The binder covers a mostly helical surface on its target, a protein adenylyltransferase from Alphaproteobacteria. At one end, two loop leucines and a helical phenylalanine form a hydrophobic patch; further along lie an arginine, several acidic residues and a loop proline.

Target sequence: MYEAFKDPYCYPGTDVLRNRLNLTDPADLEAFETEITTARATEPLPNGRFGIAHYRAIHRHLFQDVYVWAGNFRTVRIAKGGNAFCYPEYIEPEMVKLFAQLSAGDGLRQRNREGFVDGATTFLADLNQIHPFREGNGRTQLAFMTLLADRAGHPLTLELLNPEAMLQAMIASFHGQTALLRALLHDLTAA

Starting minibinder, 92 residues: MSEEDLEEIRELVKEATKVAKELVGVLGGEFASEVERELRMKEVLRAYYLLVVAYKIFKFYAKRQPSEEAERLLEQLKKIIEEILEELRRAQ

The binder meets this surface through helix 2. Its Ile57, Phe60, Tyr61 and Arg64 cover the patch around target Leu21, Leu23 and Phe32, while its Tyr49, Val53 and Lys56 face the more charged stretch. All structures here are models, and the binding effects estimated from them have not been tested by experiment. Each candidate carries one mutation and is compared with the parent sequence, the best design up to that point.

## Candidate 1: K63Y

K63Y replaces a helix 2 lysine that has no consistent contact with the target. The candidate is a much poorer predicted binder, and the parent sequence is retained. No reliable bound arrangement emerges, a loss that the lysine's contacts do not explain.

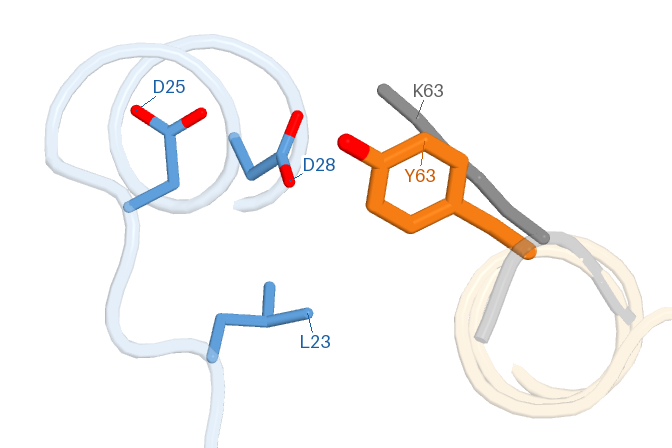
K63Y overlaid on the parent pose, with the old side chain gray, the new one orange, and target Leu23, Asp25 and Asp28 blue. The close-ups each come from a single predicted structure, whose polar contacts are dashed; a bond that most other predictions lack is treated as absent in the text.

## Candidate 2: I57T

Binder Ile57 rests against target Phe32, and I57T substitutes a smaller, more polar residue. This is expected to reduce affinity sharply. The binder can no longer be placed with confidence, perhaps because threonine keeps the branched shape but offers the aromatic ring too little nonpolar surface.

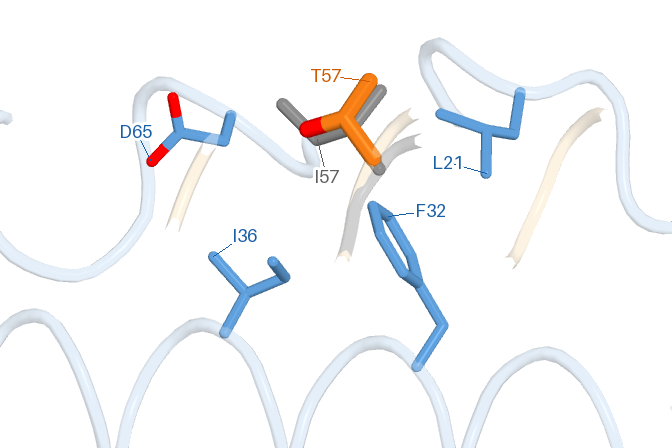
I57T overlaid on the parent pose, near target Leu21, Phe32, Ile36 and Asp65.

## Candidate 3: R64M

R64M removes the charge from a helix 2 position lying against target Leu23. The result is a better predicted binder and becomes the parent sequence. Met64 keeps the leucine contact, and binder Phe60 now also reaches target Glu35. A flexible, nonpolar side chain probably suits the edge of the hydrophobic patch better than arginine does.

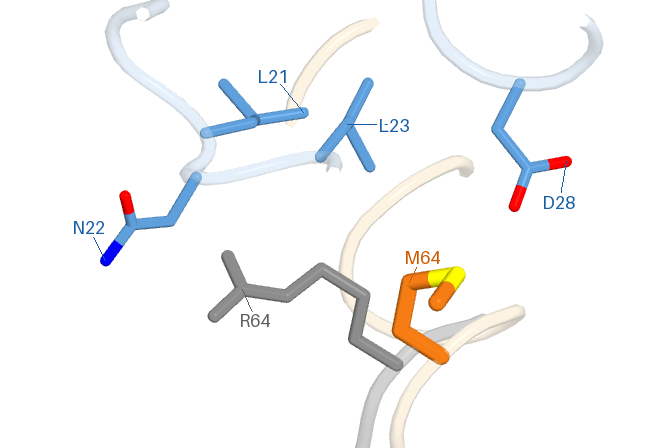
R64M beside target Leu21, Asn22, Leu23 and Asp28.

## Candidate 4: V53L

In the parent sequence, binder Val53 sits against target Arg40 and Asp65. V53L adds one carbon while staying hydrophobic. A large reduction in affinity is expected, and the model gives no dependable placement. The site may require the compact shape of valine, with hydrophobicity alone being insufficient.

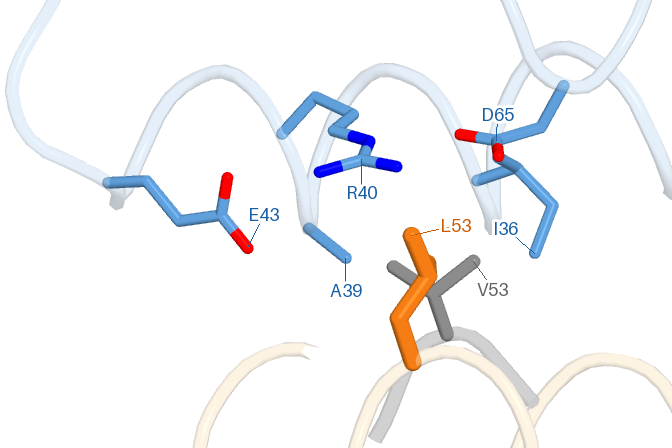
V53L among target Ile36, Ala39, Arg40, Glu43 and Asp65.

## Candidate 5: V52L

V52L enlarges the neighboring binder valine, which only grazes target Ala39. This candidate is a far poorer predicted binder. Leucine makes the same glancing contact; elsewhere, binder Ile57 gains a contact with target Asp65 and binder Phe60 loses target Glu35. The added bulk may shift how the helix sits, although these small changes hardly account for so large an effect.

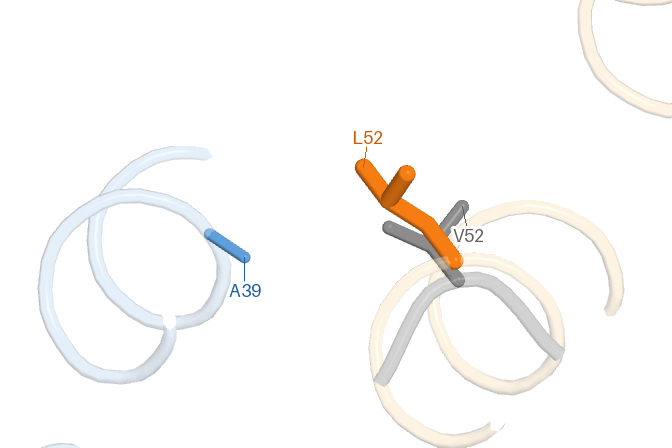
V52L opposite target Ala39.

## Candidate 6: I57A

I57A trims the binder isoleucine that touches target Phe32 to a methyl side chain. Affinity is expected to be greatly reduced, and the modeled complex becomes uncertain. Alanine is nonpolar and favors helices, so lost coverage of the ring is the likelier cause.

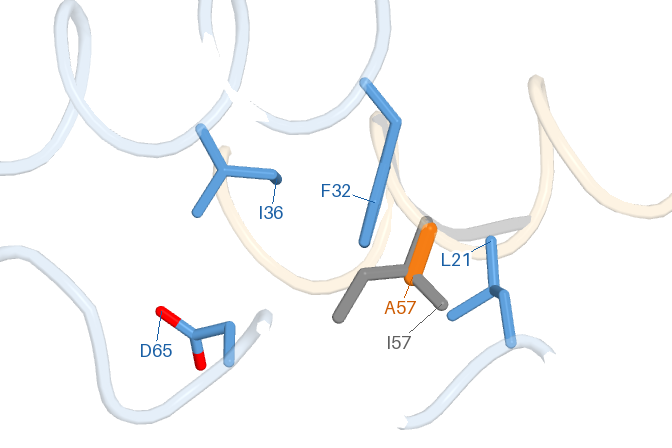
I57A superimposed on the parent pose, with target Leu21, Phe32, Ile36 and Asp65.

## Candidate 7: Y49K

At one end of the interface, binder Tyr49 lies against the target loop residues Glu43 and Pro44. Exchanging its ring for a charged chain, Y49K, gives a much poorer predicted binder with no well-defined placement. Aromatic rings stack well on proline, and any attraction between lysine and the glutamate apparently cannot replace that broad contact.

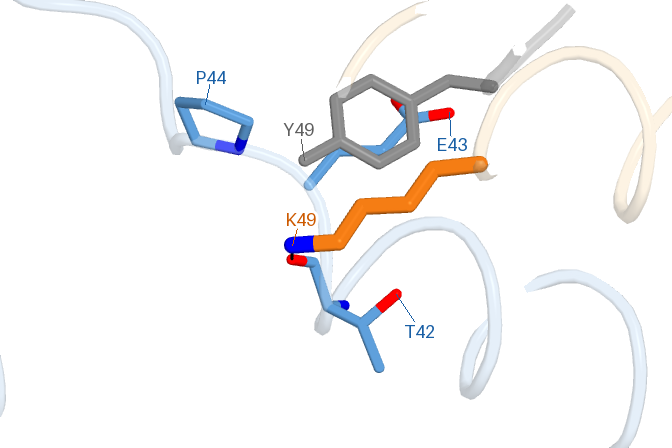
Y49K next to target Thr42, Glu43 and Pro44.

## Candidate 8: K56R

Binder Lys56 runs along target Glu35, Ile36 and Ala39 and forms a salt bridge with the glutamate. K56R preserves the positive charge. The mutation is expected to reduce affinity substantially. Arginine still touches and pairs with target Glu35 but loses the other two residues, suggesting that the fit of lysine's hydrocarbon stem matters alongside its charge.

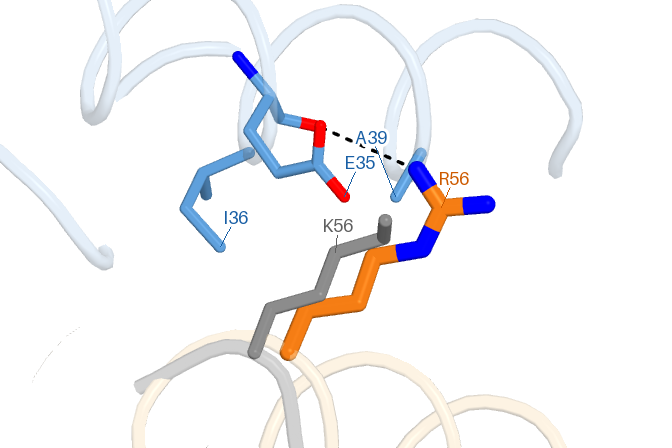
K56R with target Glu35, Ile36 and Ala39.

## Candidate 9: V53D

V53D places a carboxylate where the binder valine meets target Arg40 and Asp65. The candidate is a far poorer predicted binder, and its position on the target is unresolved. Although aspartate could in principle pair with the arginine, it would probably be partly buried close to another acid, at the cost of valine's nonpolar contact.

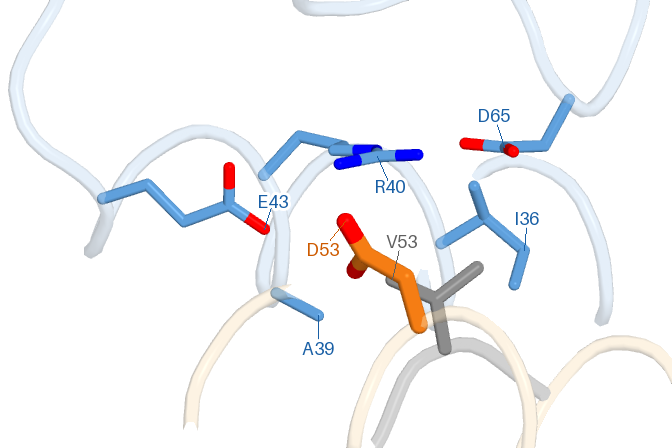
V53D overlaid on the parent pose, among target Ile36, Ala39, Arg40, Glu43 and Asp65.

## Candidate 10: F60I

Binder Phe60 spans target Leu21, Ala31, Phe32 and Glu35; F60I replaces its ring with a branched aliphatic group. This is expected to reduce affinity severely. No trustworthy complex is obtained, plausibly because isoleucine lacks the reach and flat face needed to bridge the target's loop and helix.

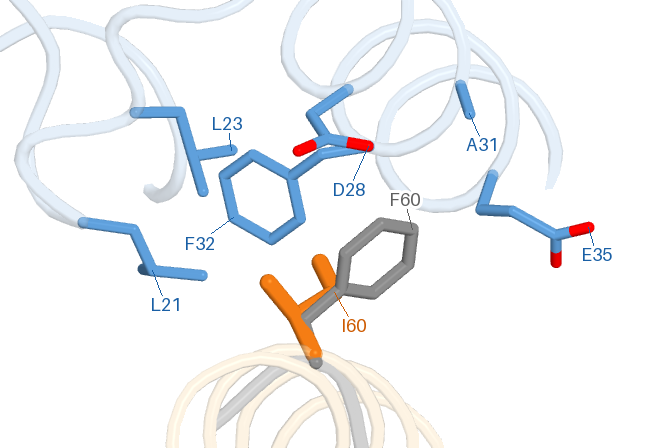
F60I superimposed on the parent pose, with target Leu21, Leu23, Asp28, Ala31, Phe32 and Glu35.

## Candidate 11: I57S

I57S puts a small hydroxyl side chain in place of the binder isoleucine contacting target Phe32. It yields a much poorer predicted binder that cannot be reliably positioned. Serine, threonine and alanine all remove hydrophobic bulk here, which is the simplest explanation for their shared outcome.

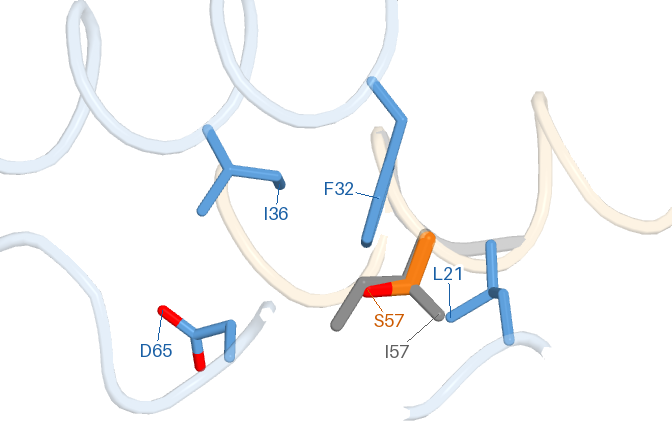
I57S overlaid on the parent pose, beside target Leu21, Phe32, Ile36 and Asp65.

## Candidate 12: V53Y

V53Y introduces a large aromatic residue at the binder position touching target Arg40 and Asp65. Expected affinity is strongly reduced, and no convincing bound geometry remains. Taken with leucine and aspartate, tyrosine suggests a confined site that prefers a side chain both small and nonpolar.

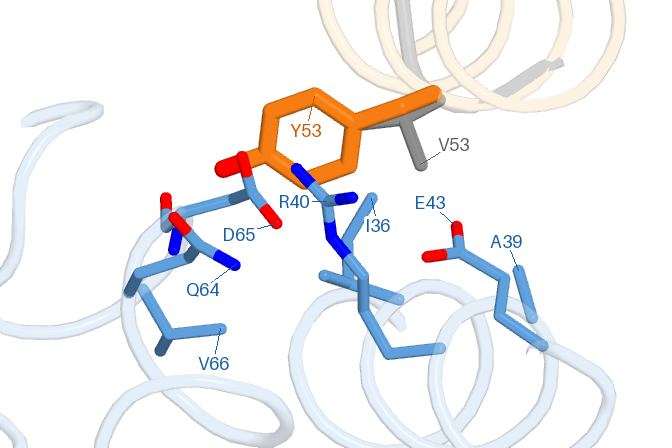
V53Y surrounded by target Ile36, Ala39, Arg40, Glu43, Gln64, Asp65 and Val66.

## Candidate 13: V24E

V24E adds a charge on binder helix 1, where Val24 makes no persistent target contact. The candidate is a poorer predicted binder and is not carried forward. The glutamate also makes no lasting contact. Binder Met64 gains target Asp28, but binder Val53 loses target Asp65, and binder Lys56 loses its packing against target Glu35 and Ile36. The effect is presumably indirect, perhaps through the way helix 1 supports helix 2.

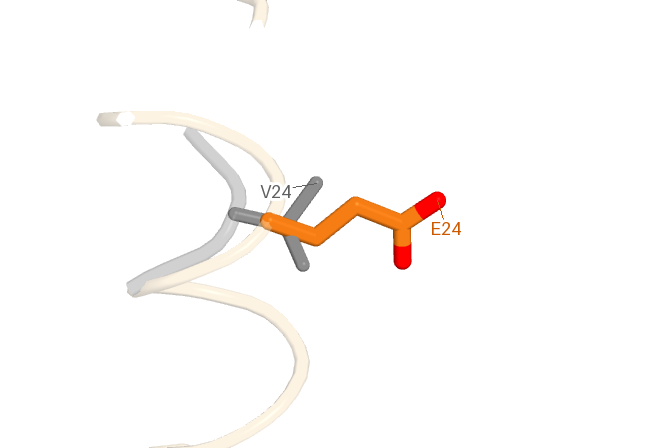
V24E, with no target residue close enough to be drawn.

## Candidate 14: Y61K

Binder Tyr61 touches Leu21 in a target loop, and Y61K replaces it with lysine. The mutation is expected to enhance affinity and joins R64M in the parent sequence. Lys61 maintains the leucine contact. Its stem may supply enough nonpolar surface while its amine stays solvated, but the unchanged contacts leave the gain unexplained.

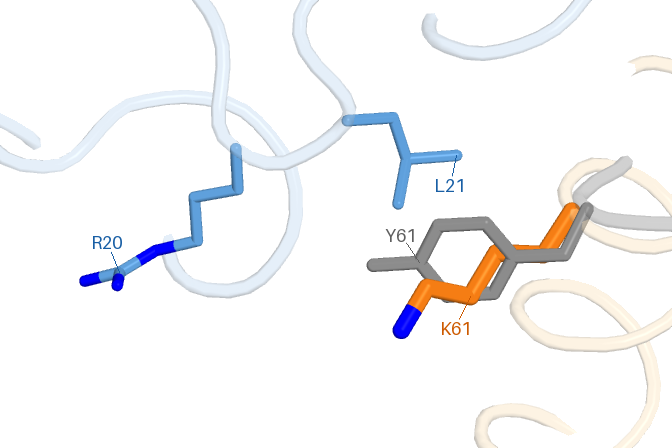
Y61K near target Arg20 and Leu21.

## Candidate 15: L50E

L50E makes an acid of a helix 2 leucine that just brushes target Arg40. This candidate is a better predicted binder, and the mutation is kept. Binder Glu50 forms a salt bridge with that arginine, while binder Phe60 loses its contact with target Glu35. The new charge pair probably outweighs that loss.

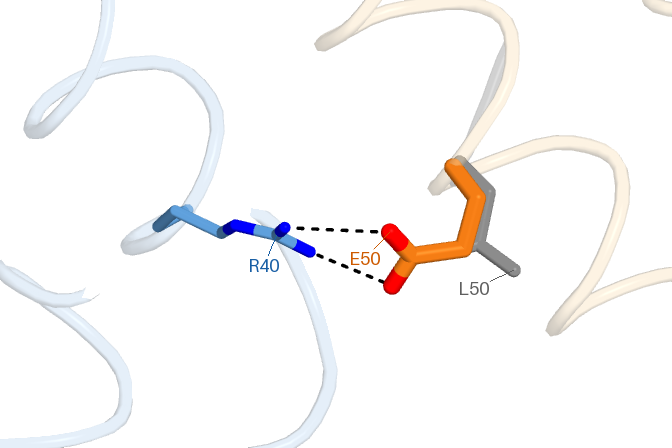
L50E facing target Arg40.

## The final design and the target's preferences

The best design, R64M/Y61K/L50E, is a far better predicted binder than the starting sequence, and its interface is modeled with confidence.

Final sequence: MSEEDLEEIRELVKEATKVAKELVGVLGGEFASEVERELRMKEVLRAYYELVVAYKIFKFKAKMQPSEEAERLLEQLKKIIEEILEELRRAQ

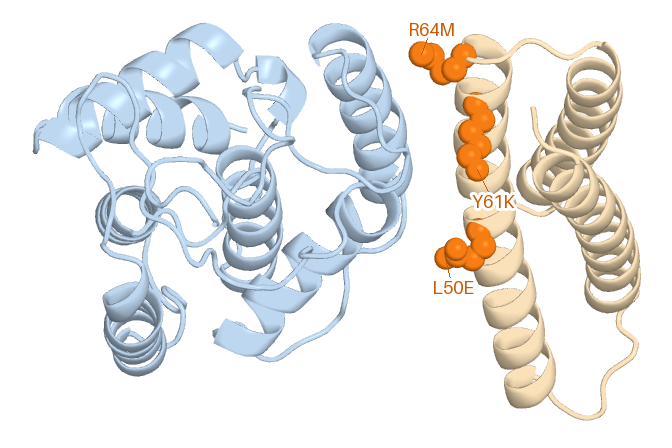
The final complex, with the target pale blue, the binder pale orange, and the side chains changed by R64M/Y61K/L50E as orange spheres.

The predictions favor a helix that matches both the hydrophobic and the charged parts of this surface. At the hydrophobic end, binder Ile57 supplies aliphatic bulk against target Phe32, and binder Phe60 provides a broad ring that, in the final model, covers target Leu23, Asp28, Ala31 and Phe32. Flexible side chains suit the rim, with binder Lys61 on target Leu21 and the uncharged binder Met64 now against target Asp28.

Along the charged stretch, the models favor a compact valine at binder position 53, a lysine at 56 to pair with target Glu35 and lie across Ala39, a glutamate at 50 for target Arg40, and an aromatic residue at 49 against target Glu43 and Pro44. On the binder, they disfavor shrinking position 57, removing the rings at 49 or 60, enlarging 52 or 53, placing an acid at 53, and substituting arginine at 56. Tyrosine at 63 and glutamate at 24 are also disfavored, although the residues they replace make no steady target contact. A complementary charge appears most useful where it adds to the interface without displacing a closely fitted side chain.